# Substitutions in a minibinder for a Xylaria ricin B lectin domain-containing protein

The target is a ricin B lectin domain-containing protein from Xylaria.

Target sequence: MPQNDPLDGAIVSFINYGTGTALDLSEGSSRNETPIIGYKFHGHTNQQWRLQRVDSSTVWPTWKLINVASATVVDLYGGGSNNGNPIIGQVNQADNMNQLWYLVSADPLGRVVKIQNIRTGTYVNLLDGSVADGTKVTGYAGSVQDKNSHQLWRVLHIN

Starting minibinder: NDDEDDEDDEEIEEILKELIKEIQKLLDMLVEIINSGNLSDEVKKQLDAILMFLRHLQFYTVIELYMVRKKRGDGVKSYDDFMDEFWEEFQ

All structures here are computed, and the effects on binding are predictions that no experiment has checked.

## I63L+E64S

What happens when these neighbors in the binder's helix 2 become leucine and serine? The pair is predicted to be deleterious, so the starting sequence remains the working design. L63 meets the target's P6 and L7 as isoleucine did, and position 64 stays off the interface. However, binder Y60 loses its hydrogen bond to target W63, so the altered branching may disturb the local fit.

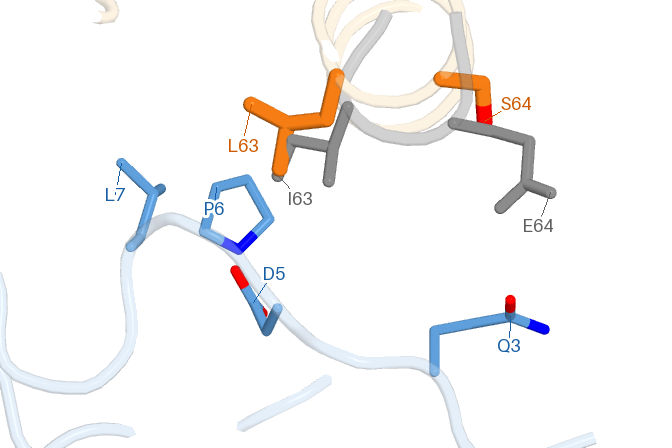
I63L+E64S near target P6 and L7, with old side chains gray, new ones orange and target residues blue. Throughout, dashed lines are the polar contacts of just the one model drawn; the discussion ignores those that don't recur across predictions.

## L57K+E64D

Can helix 2 take a lysine and a shorter acid? The design is predicted to be neutral and is not kept. K57 gives up leucine's contact with target W60, and D64 remains unengaged. Binder Y60 also leaves W60 but gains a hydrogen bond to target D5, which may compensate.

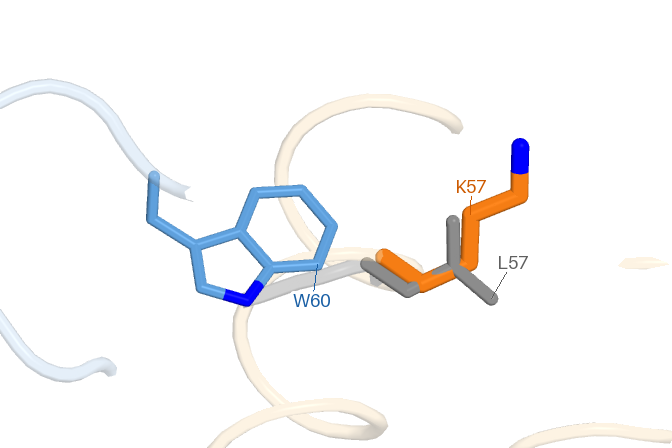
L57K beside target W60.

## V31D+D80E

What about a new acid in helix 1 and a longer one in helix 3? This pair is predicted to be beneficial and becomes the working design. D31 brushes target Q145, which valine did not reach, while E80 lies against target H157 as aspartate did. A polar side chain may suit the glutamine, but such small contact changes hardly explain the gain or show which substitution earns it.

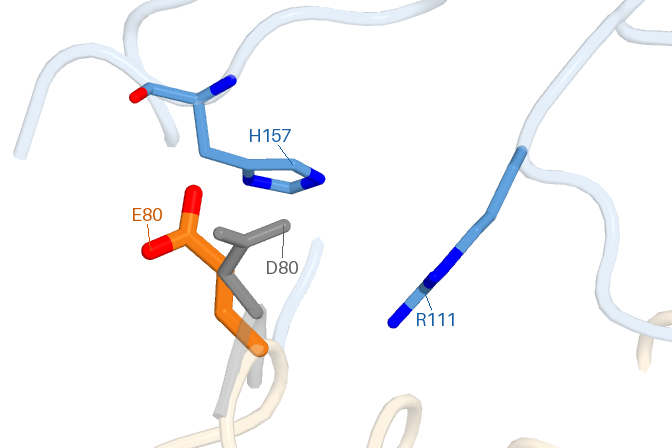
D80E near target R111 and H157.

## L51G+R55Y

How does helix 2 fare with glycine and tyrosine here? The modelled interaction gets much weaker, and the pair is dropped. L51 rested against target V144 and Q145, whereas glycine only grazes V144. Tyrosine keeps arginine's contacts with V144 and Q145 but loses target A106 and the hydrogen bonds to S105. Lost hydrophobic cover, lost polar bonds and glycine's tendency to loosen helices could all contribute.

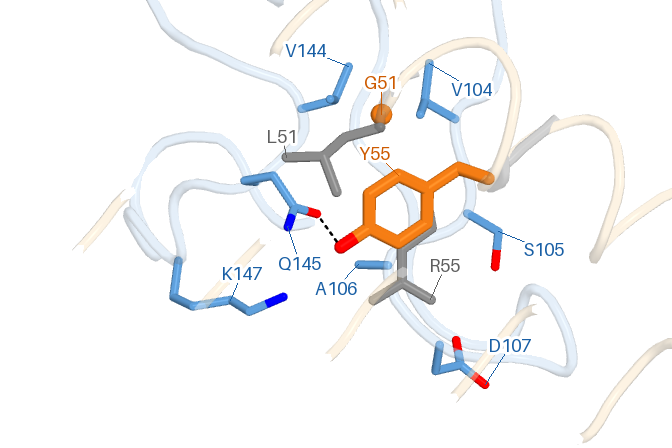
L51G+R55Y near target S105, A106, V144 and Q145.

## R55A+Q58S

What if both of these helix 2 side chains shrink? The change is expected to hurt, and the working design stands. A55 forms none of arginine's hydrogen bonds and only skims target V104, S105 and V144. S58 trades glutamine's packing against target P108 for a hydrogen bond to its backbone. Either side chain may be too short to fill its space.

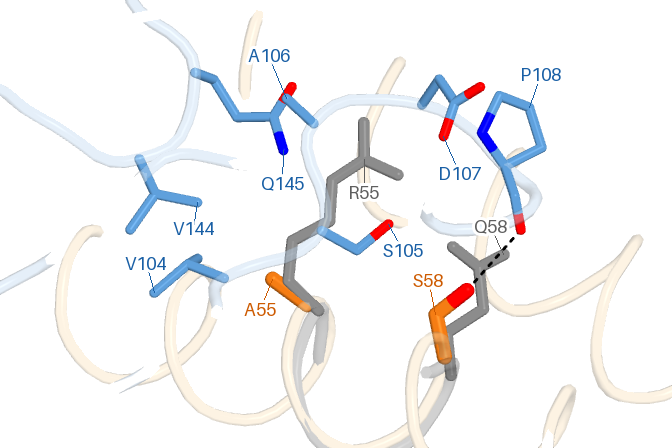
R55A+Q58S near target S105, P108 and V144.

## Q24E+F53A

Does it matter if helix 1 gains a charge and helix 2 loses a ring? The predicted effect is neutral, so neither is retained. E24 touches target P108 just as glutamine did, while A53 keeps little of phenylalanine's contact with target W60. The ring seems dispensable, although new contacts from binder R55 to target D107 could mask a cost.

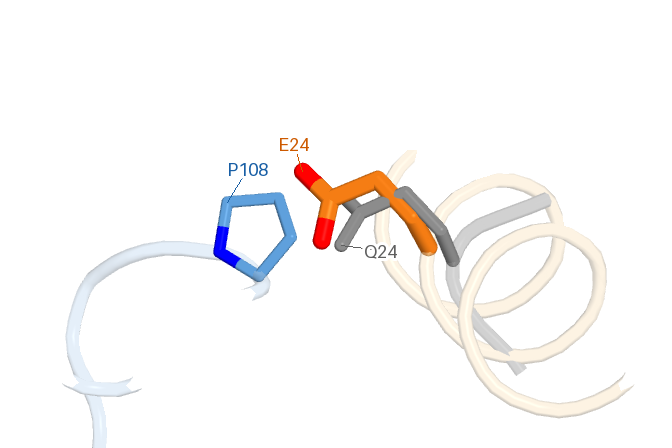
Q24E beside target P108.

## R55A+M83L

What does alanine at 55 do alongside a leucine in helix 3? Modelled binding is about unchanged, and the pair is set aside. Arginine's hydrogen bonds disappear again, but L83 adds target L109 to methionine's contact with R111, and binder F59 gains a backbone hydrogen bond to target S105. Either these gains offset the loss, or Q58S caused much of the earlier penalty.

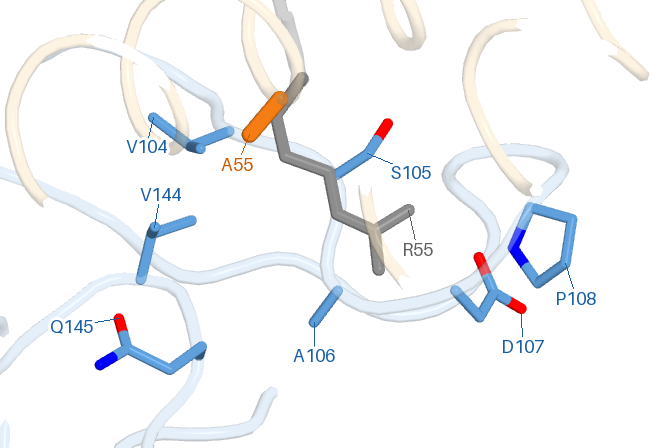
R55A near target S105, A106, V144 and Q145.

## F53Q+L57A

Can helix 2 spare two bulky hydrophobic residues at once? The model finds binding about as likely, and the working design stays. Both residues lay against target W60. Now Q53 hydrogen-bonds to it and A57 still touches it. Tryptophan offers an NH group as well as a greasy face, which may let it accept either kind of partner.

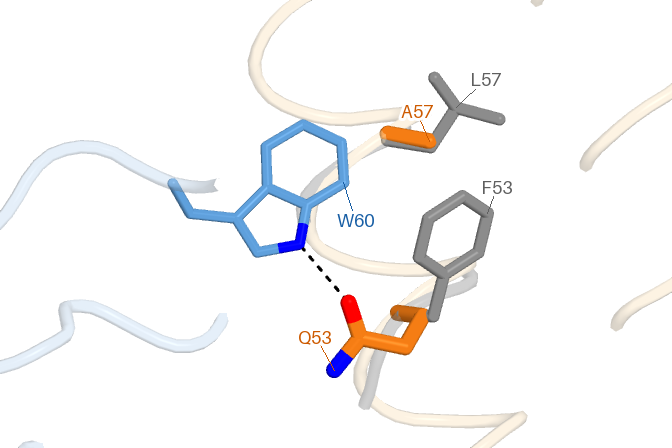
F53Q+L57A beside target W60.

## V62M+F90V

What follows from a longer side chain in helix 2 and a smaller one in helix 3? The pair is predicted to destabilize the complex and is discarded. M62 keeps valine's contact with target L109, but V90 cannot reach target P108 as phenylalanine did. Binder Q58 also loses P108, so methionine crowding or reduced cover may unsettle this loop.

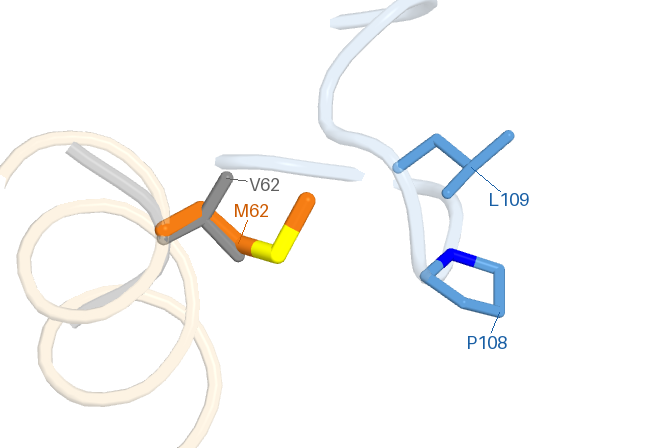
V62M near target P108 and L109.

## F86M+F90S

And if two phenylalanines in helix 3 go? This is predicted to be neutral and is not carried forward. M86 preserves the contact with target L109, while S90 loses P108. Since that loss is tolerated here, suspicion for the previous result shifts toward V62M, though no design isolates it.

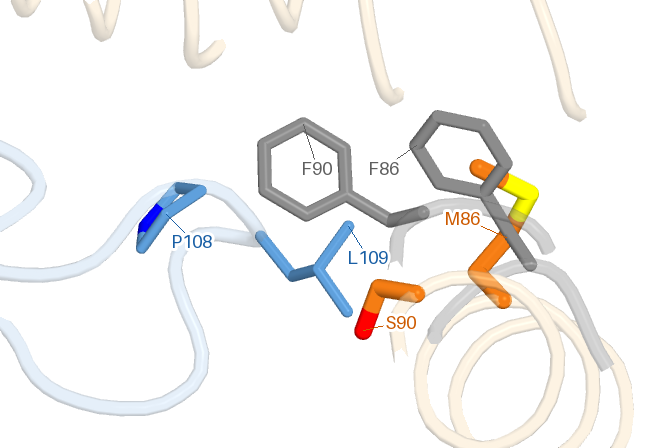
F86M+F90S near target P108 and L109.

## L57V+M83Q

How do valine in helix 2 and glutamine in helix 3 compare? They are expected to make little difference, leaving the working design as it is. V57 still touches target W60. Q83 lies along target R111 as methionine did and adds a hydrogen bond to the L109 backbone, perhaps gaining no more than it pays to shed water.

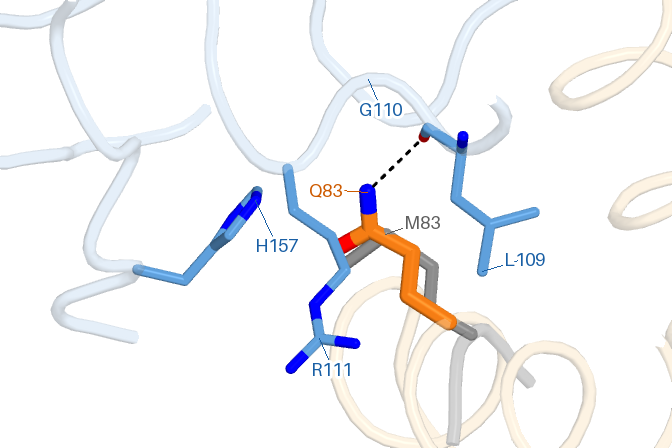
M83Q near target L109 and R111.

## L27K+Q58E

What do new charges in helices 1 and 2 bring? The design is less likely to bind, by the model, and is dropped. K27 loses the backbone hydrogen bond that leucine made with target Q145. E58 still meets target P108, but binder F90 no longer does. An acid near target D107 could be unfavorable, as could a lysine in place of a hydrophobic residue.

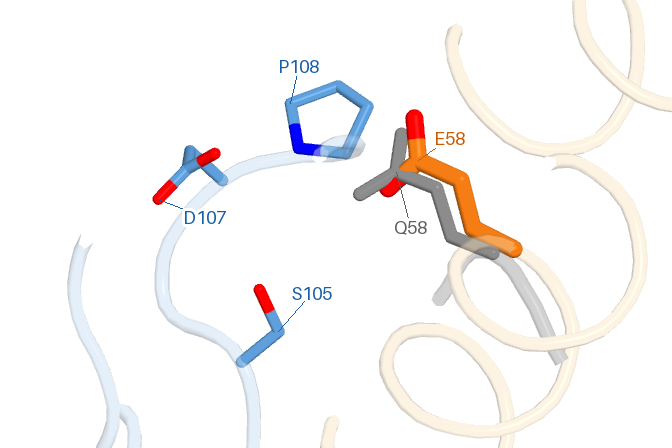
Q58E near target S105, D107 and P108.

## Q58N+I63Q

What about a shorter amide at 58 and a new one at 63, both in helix 2? The modelled interaction gets weaker, so the working design holds. Like serine, N58 swaps packing against target P108 for a bond to its backbone. Q63 still touches target P6 and L7, but a polar group probably suits these nonpolar residues less well than isoleucine does.

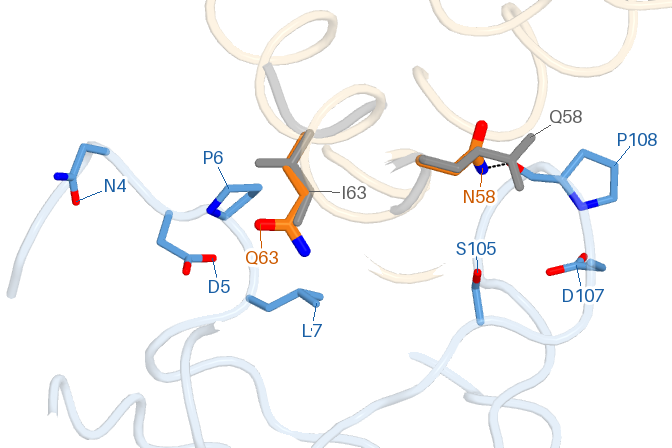
Q58N+I63Q near target P6, L7 and P108.

## M83L+F86L

What do two leucines do in helix 3? They are predicted to stabilize the complex and join D31 and E80 in the working design. L83 keeps the contact with target R111 and L86 the one with L109, while binder F90 shifts from target P108 to L109. Compact, helix-favoring leucines may fit this loop more snugly, though their separate contributions are unknown.

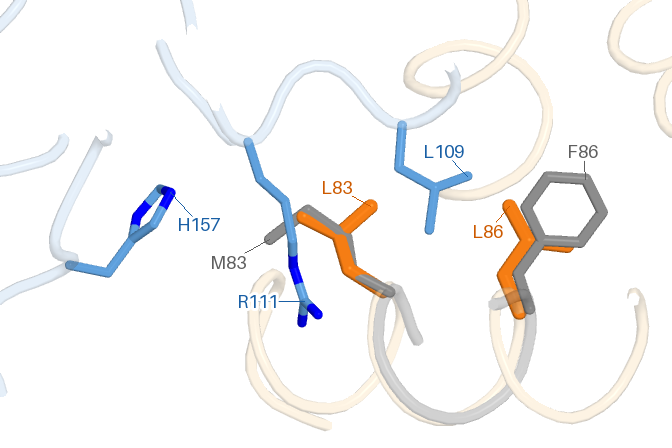
M83L+F86L near target L109 and R111.

## M52K+F53D

Can adjacent hydrophobic residues in helix 2 both become charged? The predicted result is neutral, and the pair is not adopted. K52 loses methionine's contact with target V104 but keeps V144 and hydrogen-bonds to Q116. D53 replaces ring packing with a hydrogen bond to target W60. The polar gains apparently balance the nonpolar losses.

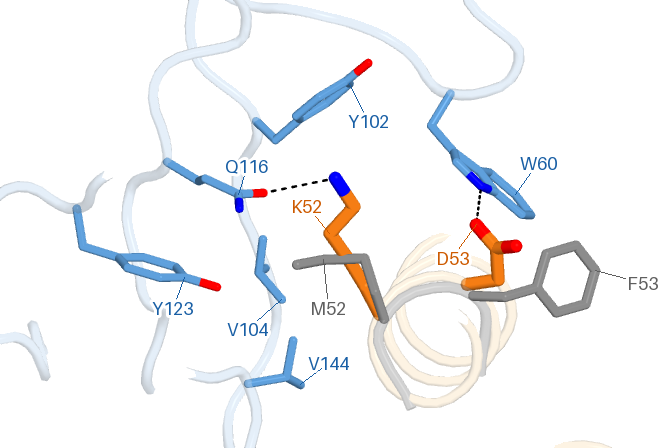
M52K+F53D near target W60, V104, Q116 and V144.

## M52F+M67Y

What if helix 2 gains aromatic rings instead? The modelled interaction is about as strong, so the working design is unchanged. F52 adds target Y102 and Q116 to methionine's V104 and V144, while Y67 meets target N4 as before. Touching more residues need not improve the fit.

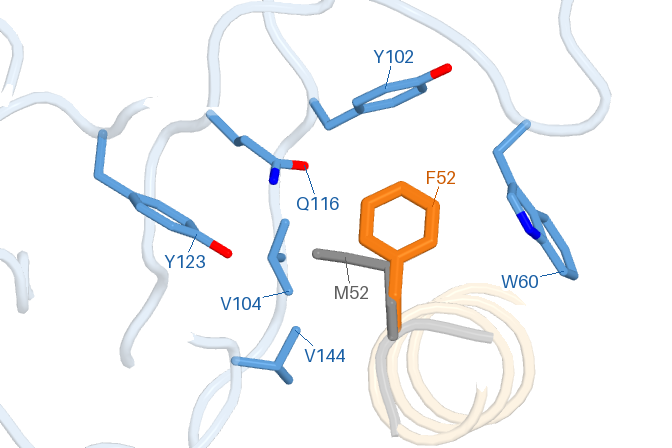
M52F near target Y102, V104, Q116 and V144.

## L65I+W87E

How does an isoleucine in helix 2 combine with an acid in helix 3? The pair is expected neither to help nor to hurt and is left out. Position 65 stays clear of the target. E87 keeps tryptophan's contact with target L109 and forms a salt bridge to R111, which may simply make up for the smaller hydrophobic surface.

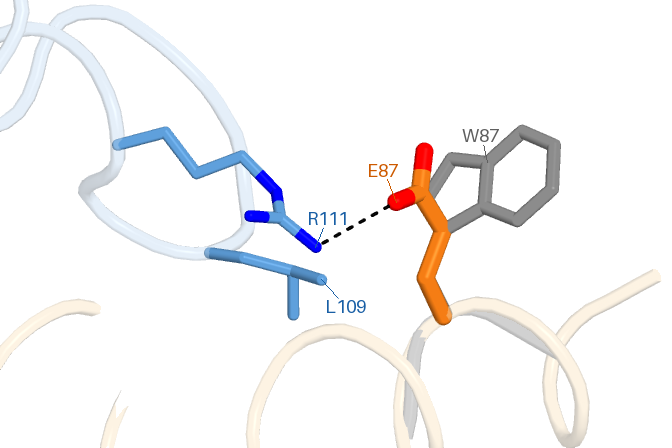
W87E near target L109 and R111.

## F53D+E64A

What does aspartate at 53 do when paired with alanine farther along helix 2? It is predicted to be neutral, and the working design stands. D53 again exchanges packing for a hydrogen bond to target W60, and position 64 remains out of contact. Binder D48 lets go of target S143 and V144 without an evident net cost.

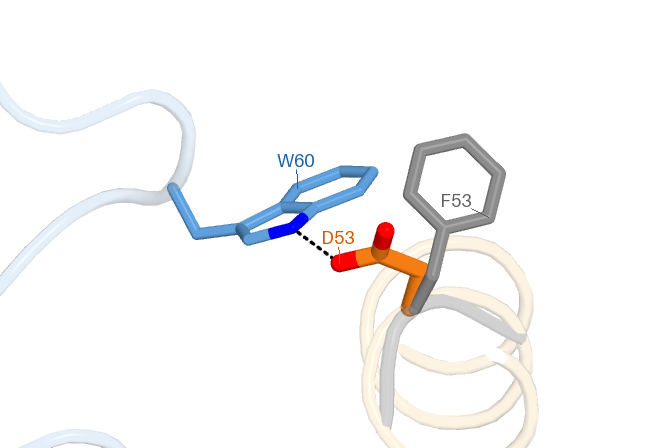
F53D beside target W60.

## The resulting design

The best design carries V31D+D80E+M83L+F86L. Its interface is modelled with confidence, and it is predicted to bind far better than the starting minibinder.

Final sequence: NDDEDDEDDEEIEEILKELIKEIQKLLDMLDEIINSGNLSDEVKKQLDAILMFLRHLQFYTVIELYMVRKKRGDGVKSYEDFLDELWEEFQ

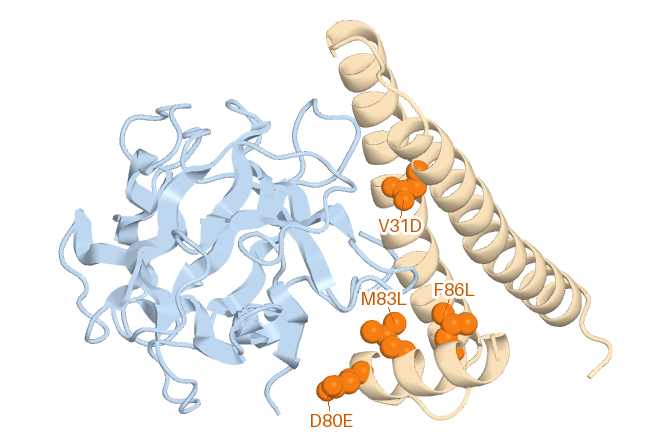
The final complex, with the target pale blue, the binder pale orange and side chains that differ from the start as orange spheres.

## What the target wants

The predictions favor a binder whose helices 2 and 3 cover the target's exposed nonpolar loop residues. Because substitutions came in pairs, the preferences at single positions are inferences.

Along helix 2, they favor leucine at 51 against target V144 and Q145, glutamine at 58 against P108, valine at 62 against L109, and isoleucine at 63 against P6 and L7. Binder R55 supplies hydrogen bonds to target S105 and Q145, although alanine is tolerated there alongside M83L. Along helix 3, they favor leucines at 83 and 86 facing target R111 and L109. The acids D31 and E80 are favored as a pair.

Binder H56, F59, Y60, Y66 and Y79 provide further ring contacts, and D84 forms a salt bridge to target R111, but none is varied here. Binder positions 52, 53, 57 and 87 accept quite different side chains with little predicted change.

The model argues most strongly against combining glycine at 51 with tyrosine at 55. It also disfavors every design that shortens or charges Q58 or replaces I63, along with the pair V62M+F90V. An added hydrogen bond or salt bridge is, by itself, no sign of stronger predicted binding.